Minibinder variants against a Chloroflexota bis(5'-nucleosyl)-tetraphosphatase

The surface covered by the binder spanned several helices and loops of the target, a symmetrical bis(5'-nucleosyl)-tetraphosphatase from Chloroflexota. Nonpolar proline, leucine, isoleucine and valine side chains lay there among histidines, lysines and arginines. An 88-residue minibinder met this surface with its first and third helices. All structures and binding effects described here were computed, and none was tested in an experiment.

Target sequence: MELPTLLIKHLNGLPEGLAAHVKRVQIIARDLAKVHGVDPDIAELTAAAHDVARHINPKRLLEEAEKLGLKINSVERYNPILLHGAVGSAWLEADGSIENREVLEGVRWHTTSHPDLSQVGQVVMLADKLDPVKAKKFPFQEDVRNAAFKDLKDGTLVFLEGVFKQQQDRKETFHPAAVDTRNSIILATYC

Starting binder sequence: MTEELDELMDQIWAASFSDPARAREGVDRLLAEIENGEGASPAELRREARRRKRYLKVLYDDLGDFSSDEVNEILREAIRALEEFLAR

Co-folded model of the target and the binder:
Amino acid sequence: MELPTLLIKHLNGLPEGLAAHVKRVQIIARDLAKVHGVDPDIAELTAAAHDVARHINPKRLLEEAEKLGLKINSVERYNPILLHGAVGSAWLEADGSIENREVLEGVRWHTTSHPDLSQVGQVVMLADKLDPVKAKKFPFQEDVRNAAFKDLKDGTLVFLEGVFKQQQDRKETFHPAAVDTRNSIILATYC
Amino acid sequence: MTEELDELMDQIWAASFSDPARAREGVDRLLAEIENGEGASPAELRREARRRKRYLKVLYDDLGDFSSDEVNEILREAIRALEEFLAR
Repeated sequence: MELPTLLIKHLNGLPEGLAAHVKRVQIIARDLAKVHGVDPDIAELTAAAHDVARHINPKRLLEEAEKLGLKINSVERYNPILLHGAVGSAWLEADGSIENREVLEGVRWHTTSHPDLSQVGQVVMLADKLDPVKAKKFPFQEDVRNAAFKDLKDGTLVFLEGVFKQQQDRKETFHPAAVDTRNSIILATYC
Repeated sequence: MTEELDELMDQIWAASFSDPARAREGVDRLLAEIENGEGASPAELRREARRRKRYLKVLYDDLGDFSSDEVNEILREAIRALEEFLAR
């Protein structure tokens, strides 16, 4: 697949290890998209774009988000790495690298998910968490993989419950969009 | 002091992807600035130590997937040193 020239410029600025991560997520996203009848080209494009701001340190991410006029909640102010999706999406929109709204929303919400995230965005969010190098970080990753390849929302639920348990055990915050996403899935499935 | 520590954090963050020697230099200088305490109150030093520990922990937790074992050990040592400083 050919990527937009402006996006390639962003990707060339990434450190080698992060660029390798992005390429692995492109492959996973394409495979997952095919299984679910989601457009694999749009899923791969979104995966290629998802981490363009991932190398920016938290203080600089917060400053950039403020400069861009993004709304910043208290969880993001406490942990600004959570802003890398929103900042990356805003950068890609502003310079014309990506005009497709579905791609931009997928980039924006790939870290936490969102209740209104499209199937493309759900694919990329899951693909990012299924990168094999993250297996140690997410000991429940195999459960996520098994669920995600059957049903995107079930994969998302398995992931969110696993990460919320980690966050609860460590007395860390939950991001509001992740909480809203879990509630949305529960309400749709069991209520 | 805050501005100097911010510059060292930028160095550590960037170096952590690919340059263990530069990451080590940044960590050593960061720890020295907090330990020396020149011109800062004990409360300011403790606040900076907590802030820098939190950012290093984020870096360690989130970038370990992309970083070498050497960088990961450098970051772990820095976090422990700040924990020891804060325990005083």

Edits always refer to the binder. Each mutant was built on and compared with the baseline, meaning the best design up to that point, and its edits were carried forward only where stated.

Mutant 1. With p.Phe17Trp + p.Arg54Phe, predicted binding was essentially unchanged. On binder helix 1, Trp17 still covered the target's Pro15 and Leu18 but traded target His55 for target Arg54. On helix 3, binder Phe54 stayed against target Tyr78 without the arginine's hydrogen bond to its backbone. Elsewhere, binder Trp13 lost a hydrogen bond while binder Tyr55 and Phe66 gained contacts, so gains and losses may have balanced.

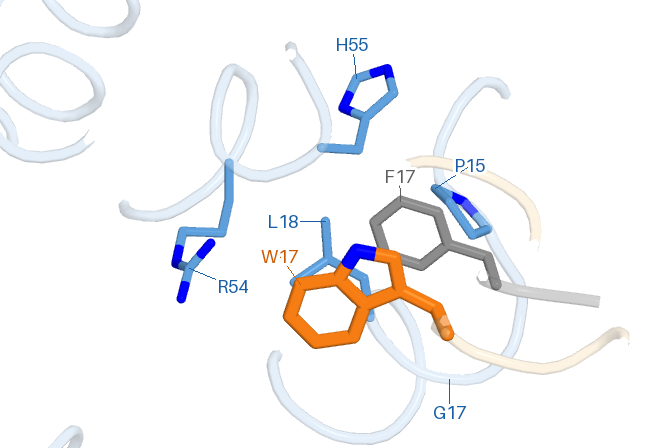
The p.Phe17Trp site, with the old side chain in gray, the new one in orange, and target residues including Pro15, Leu18 and His55 in blue. The close-ups each come from a single predicted structure, whose polar contacts are dashed; the description keeps to bonds found in a majority of the models.

Mutant 2. The pair p.Trp13Ser + p.Phe66Ser was predicted to destabilize the complex severely. Binder Trp13, on helix 1, had lain against target His55 through Pro58 and Ile81, hydrogen bonding to the His55 backbone. Binder Phe66, on helix 3, had covered target Gly17, Leu18 and His21. The mutant could not be placed reliably on the target, plausibly because serines supply so little of the nonpolar surface that the rings had offered.

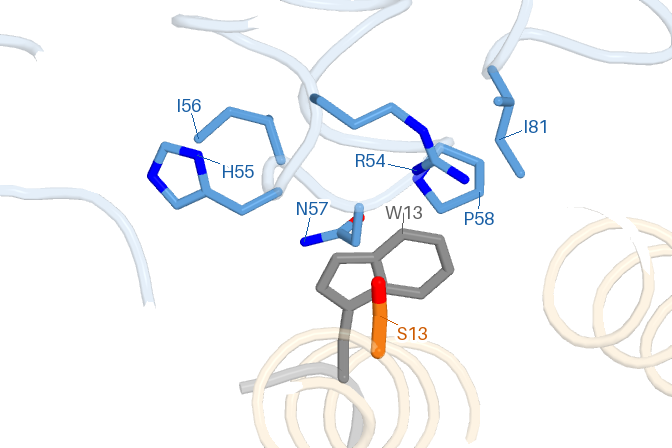
The p.Trp13Ser site beside target His55, Asn57, Pro58 and Ile81.

Mutant 3. Predicted binding was reduced by p.Trp13Tyr + p.Asp65Gln. Binder Asp65, on helix 3, had rested against target Val133 and Lys134, and no dependable arrangement emerged for the mutant. Tyrosine may reproduce neither the breadth nor the hydrogen bond geometry of tryptophan, although either edit could have been responsible.

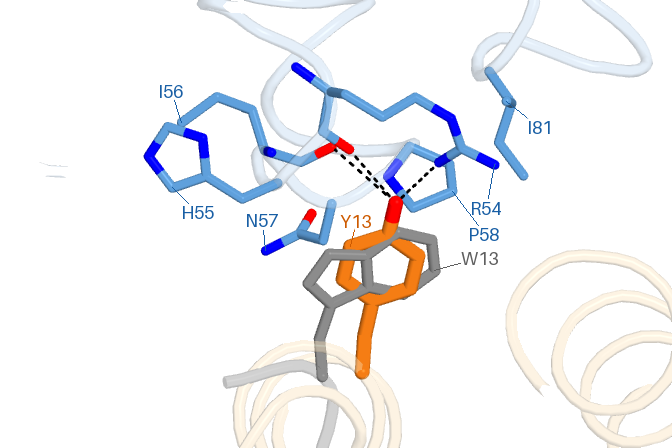
The p.Trp13Tyr site with target Arg54 through Pro58 and Ile81.

Mutant 4. The single edit p.Leu45Val was expected to enhance affinity, and it entered the baseline. Neither leucine nor valine at this helix 3 position made consistent contact with the target, so the contacts did not explain the gain.

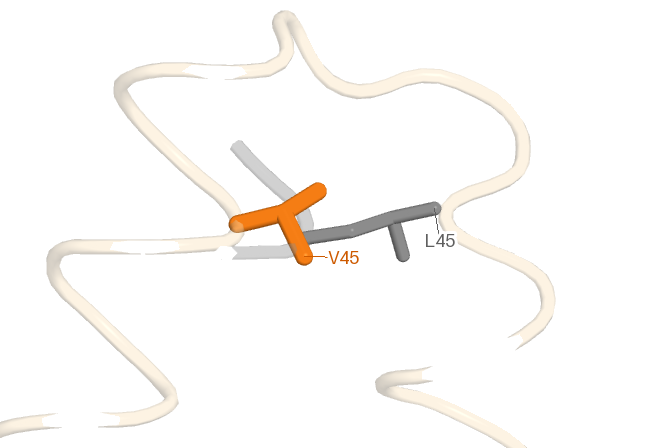
The p.Leu45Val site, with no target residue near enough to be drawn.

Mutant 5. Introducing p.Phe66Thr was predicted to destabilize the complex. In the baseline, the phenylalanine reached target Gly17, Leu18, His21 and Val133, whereas threonine reached only Gly17. The short, partly polar side chain probably left this patch poorly covered, and an added contact between binder Trp13 and target His55 did not compensate.

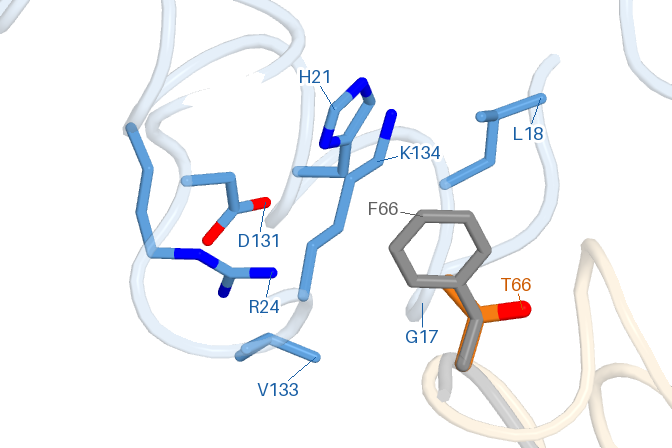
The p.Phe66Thr site facing target Gly17, Leu18, His21 and Val133.

Mutant 6. Predicted binding was greatly reduced with p.Trp13Thr. Threonine touched target His55 and Asn57, but the hydrogen bond to the His55 backbone disappeared, along with the contacts to target Ile56 and Pro58. Binder Asp61 gained a backbone hydrogen bond with target Lys137. This isolated edit suggested that the indole ring mattered, probably for both its broad face and its NH donor.

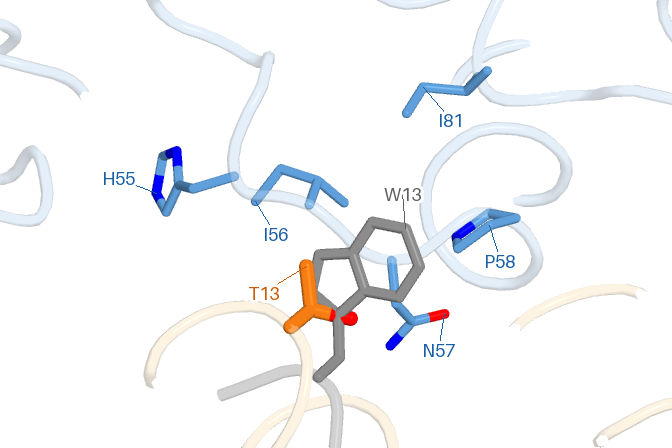
The p.Trp13Thr site alongside target His55 through Pro58.

Mutant 7. The edit p.Tyr55His was expected to reduce affinity sharply. Binder Tyr55, on helix 3, had leaned on target Pro58, while histidine found no lasting partner. Binder Asp62 meanwhile gained a backbone hydrogen bond with target Arg54. Aromatic rings pair well with proline, and the more polar histidine may have suited this spot poorly, though the lost contact need not account for so large an effect.

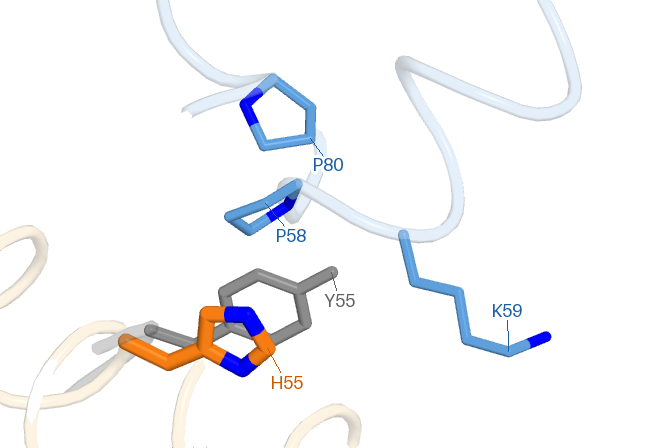
The p.Tyr55His site near target Pro58, Lys59 and Pro80.

Mutant 8. Together, p.Trp13Thr + p.Phe66Glu were predicted to destabilize the complex greatly. The binder shifted, and its Thr13 touched only target His55. Binder Glu66 formed salt bridges with target Arg54 and Lys134 and a hydrogen bond with target His21, but it left target Gly17 and Leu18 and approached the negatively charged target Asp131. The new polar bonds apparently could not replace the aromatic contacts.

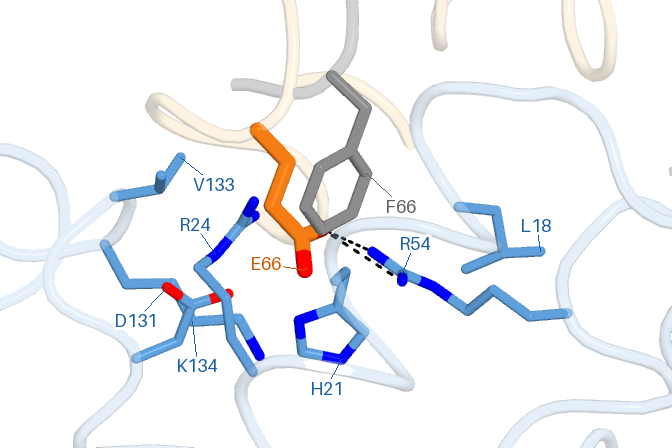
The p.Phe66Glu site among target His21, Arg54, Asp131 and Lys134.

Mutant 9. With p.Tyr55Asp, predicted binding was reduced. Aspartate gave up the contact with target Pro58, and other losses followed: binder Asp6 left target Lys59, binder Val58 left target Ile81, and binder Arg54 lost its hydrogen bond to the target Tyr78 backbone. A charge here may have unsettled the surrounding interface.

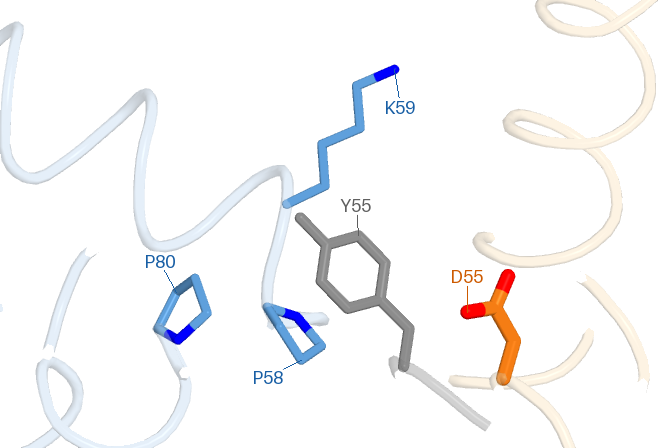
The p.Tyr55Asp site with target Pro58, Lys59 and Pro80.

Mutant 10. The edit p.Phe66Arg was expected to reduce affinity by a wide margin. No trustworthy bound structure was obtained once the ring against target Leu18, His21 and Val133 was gone. Arginine is large, so size alone seemed insufficient, and its charge may have been repelled by the target's nearby Arg24, Arg54 and Lys134.

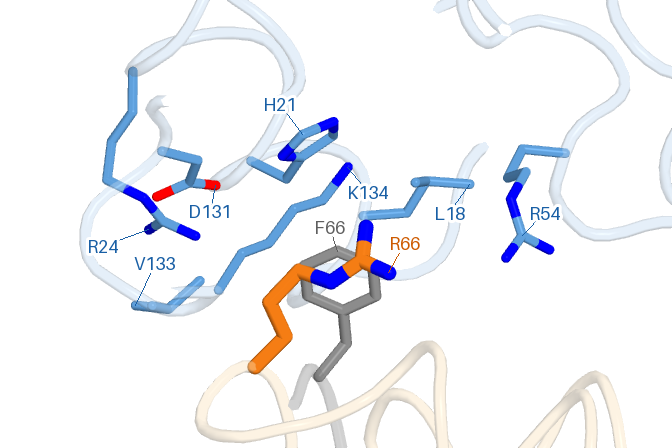
The p.Phe66Arg site among target Leu18, His21, Arg24, Arg54 and Lys134.

Mutant 11. Predicted binding stayed about the same with p.Asp62Glu. The longer acid on helix 3 kept the salt bridge to target Lys137 and added both a salt bridge and a backbone hydrogen bond with target Arg54. The cost of ordering and desolvating a flexible side chain may have offset these additions.

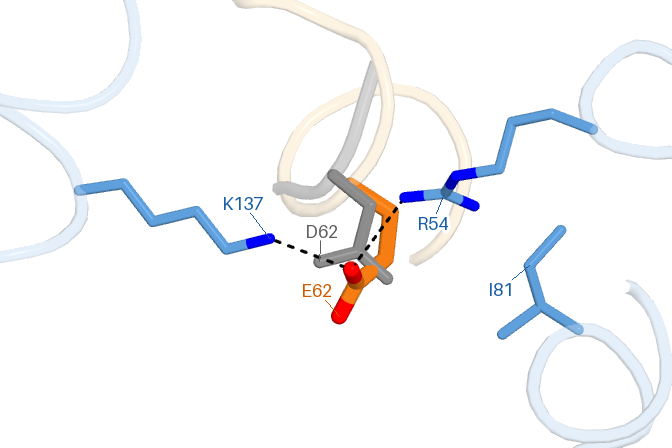
The p.Asp62Glu site with target Arg54, Ile81 and Lys137.

Mutant 12. Combining p.Phe17Arg + p.Asp61Lys was predicted to destabilize the complex strongly. Binder Phe17 had covered target Pro15, Leu18 and His55, while binder Asp61, on helix 3, had only grazed target Lys137. The mutant's position on the target was uncertain. Losing the ring and adding positive charge against a basic surface were both plausible causes.

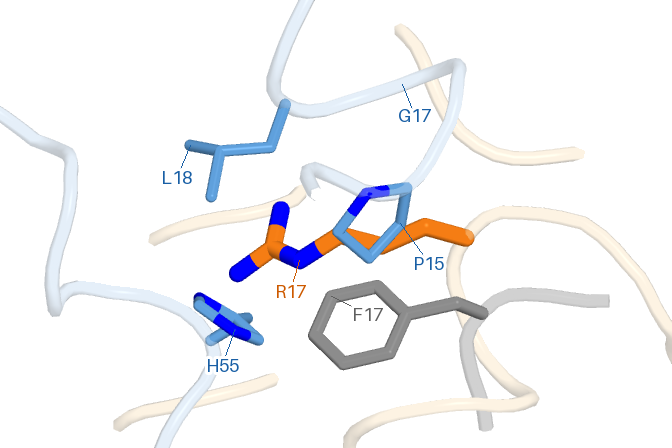
The p.Phe17Arg site opposite target Pro15, Gly17, Leu18 and His55.

Mutant 13. For p.Gln11Glu + p.Phe17Tyr, predicted binding was reduced. Binder position 11, on helix 1, had no regular target partner before or after. Binder Tyr17 held target Pro15 but lost Leu18 and His55. In addition, binder Asp62 switched its salt bridge from target Lys137 to target Arg54, which lost its contact with binder Leu63. The added hydroxyl may have been unwelcome on a largely nonpolar patch, but its effect was not isolated.

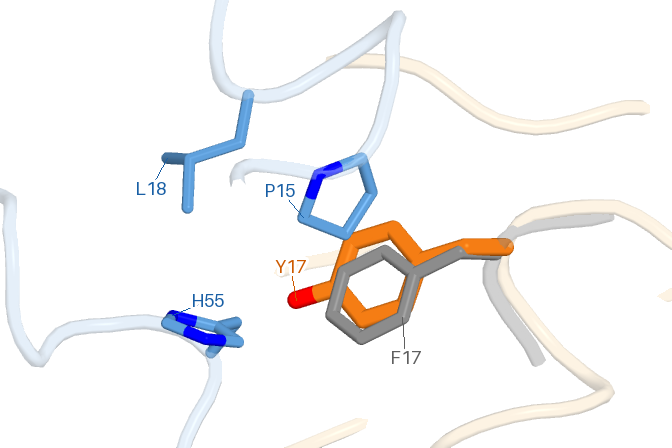
The p.Phe17Tyr site next to target Pro15, Leu18 and His55.

Mutant 14. The pair p.Asp10Ala + p.Asp65Pro was predicted to stabilize the complex greatly, and both edits joined the baseline. On helix 1, alanine gave up a hydrogen bond to target Asn57 and a salt bridge to target Arg60. Proline touched target Val133 as aspartate had, and binder Trp13 lost contact with target Ile56. These contacts did not explain the gain. Alanine may have favored the helix, or proline may have offered a rigid, nonpolar partner for the valine, but neither edit was tried alone.

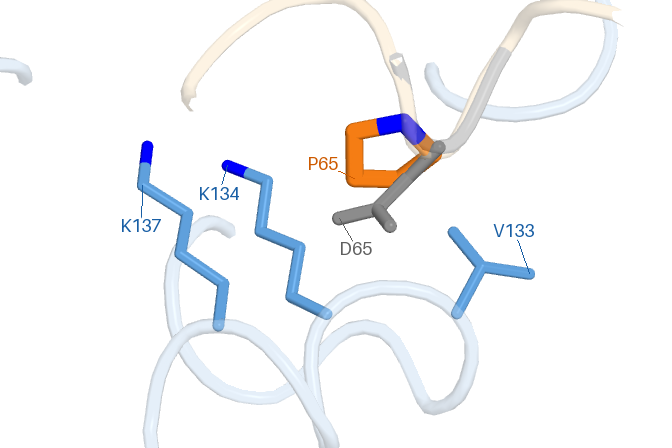
The p.Asp65Pro site beside target Val133, Lys134 and Lys137.

Mutant 15. Predicted binding was improved by p.Tyr55Thr + p.Ser67Phe, and both edits were carried forward. Binder Tyr55 had contacted target Pro58 and Pro80, whereas threonine only brushed Pro58. Binder position 67, in a loop, made no sustained target contact in either form. Binder Asp62 gained contact with target Ile81, binder Asp6 lost its salt bridge to target Lys59, and binder Phe66 left target Gly17. No clear cause emerged, but a ring at position 55 was dispensable in this setting.

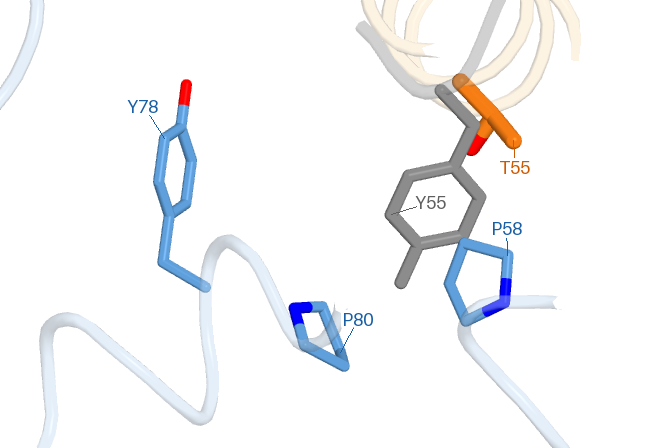
The p.Tyr55Thr site near target Pro58, Tyr78 and Pro80.

Mutant 16. The combination p.Phe17Tyr + p.Leu63Ser was expected to reduce affinity. Tyrosine retained the contacts with target Pro15, Leu18 and His55. On helix 3, serine scarcely reached target Arg54, where leucine had rested, although binder Asp62 and Phe66 picked up contacts with that arginine. Burial of the tyrosine hydroxyl or loss of the leucine could have been responsible.

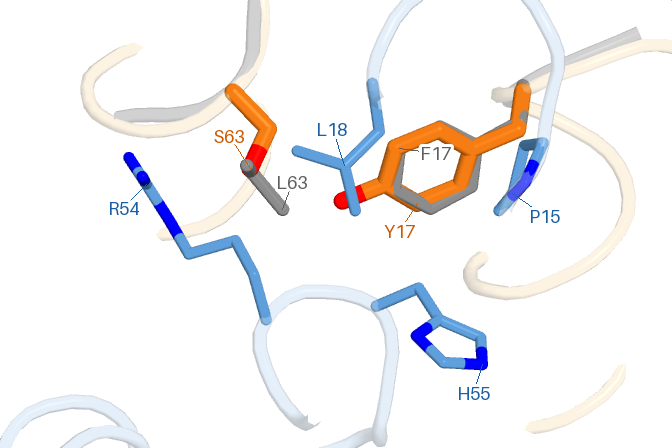
The p.Phe17Tyr + p.Leu63Ser sites with target Pro15, Leu18, Arg54 and His55.

The best design overall was mutant 15, carrying p.Asp10Ala + p.Leu45Val + p.Tyr55Thr + p.Asp65Pro + p.Ser67Phe. Its interface was modeled with confidence, and its predicted binding was greatly improved over the start.

Final binder sequence: MTEELDELMAQIWAASFSDPARAREGVDRLLAEIENGEGASPAEVRREARRRKRTLKVLYDDLGPFFSDEVNEILREAIRALEEFLAR

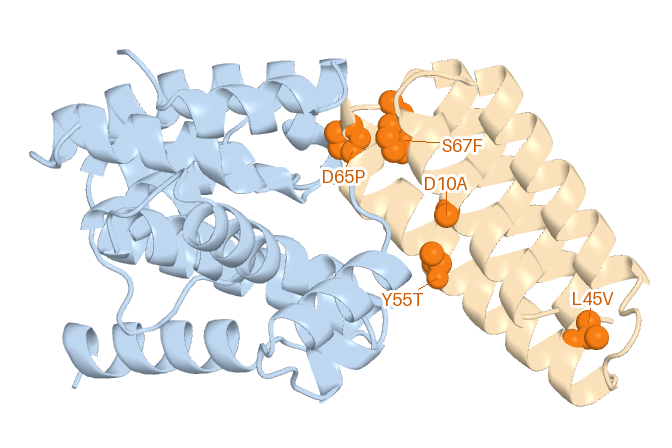
The whole final complex, with the target in pale blue, the binder in pale orange, and side chains that differ from the start as orange spheres.

Against this target, the predictions favored three aromatic anchors on the binder: Trp13 along target His55 through Pro58, Phe17 over target Pro15 and Leu18, and Phe66 against target Leu18, His21 and Val133. Tryptophan at binder position 17 was tolerated in a paired edit. Around the anchors, the favored design placed an acid at position 62, where aspartate and glutamate had fared alike, between target Arg54 and Lys137. Its nonpolar Val58, Leu63 and Pro65 met target Ile81, Arg54 and Val133, respectively. Binder Val45 was favored alone, while Ala10 with Pro65 and Thr55 with Phe67 were supported only as pairs.

The predictions disfavored small polar residues at binder positions 13 and 66, charge at 66, and histidine or aspartate at 55. Mutants with arginine or tyrosine at 17 also fell behind, always alongside another edit. Overall, the models favored preserving the aromatic contacts over adding salt bridges.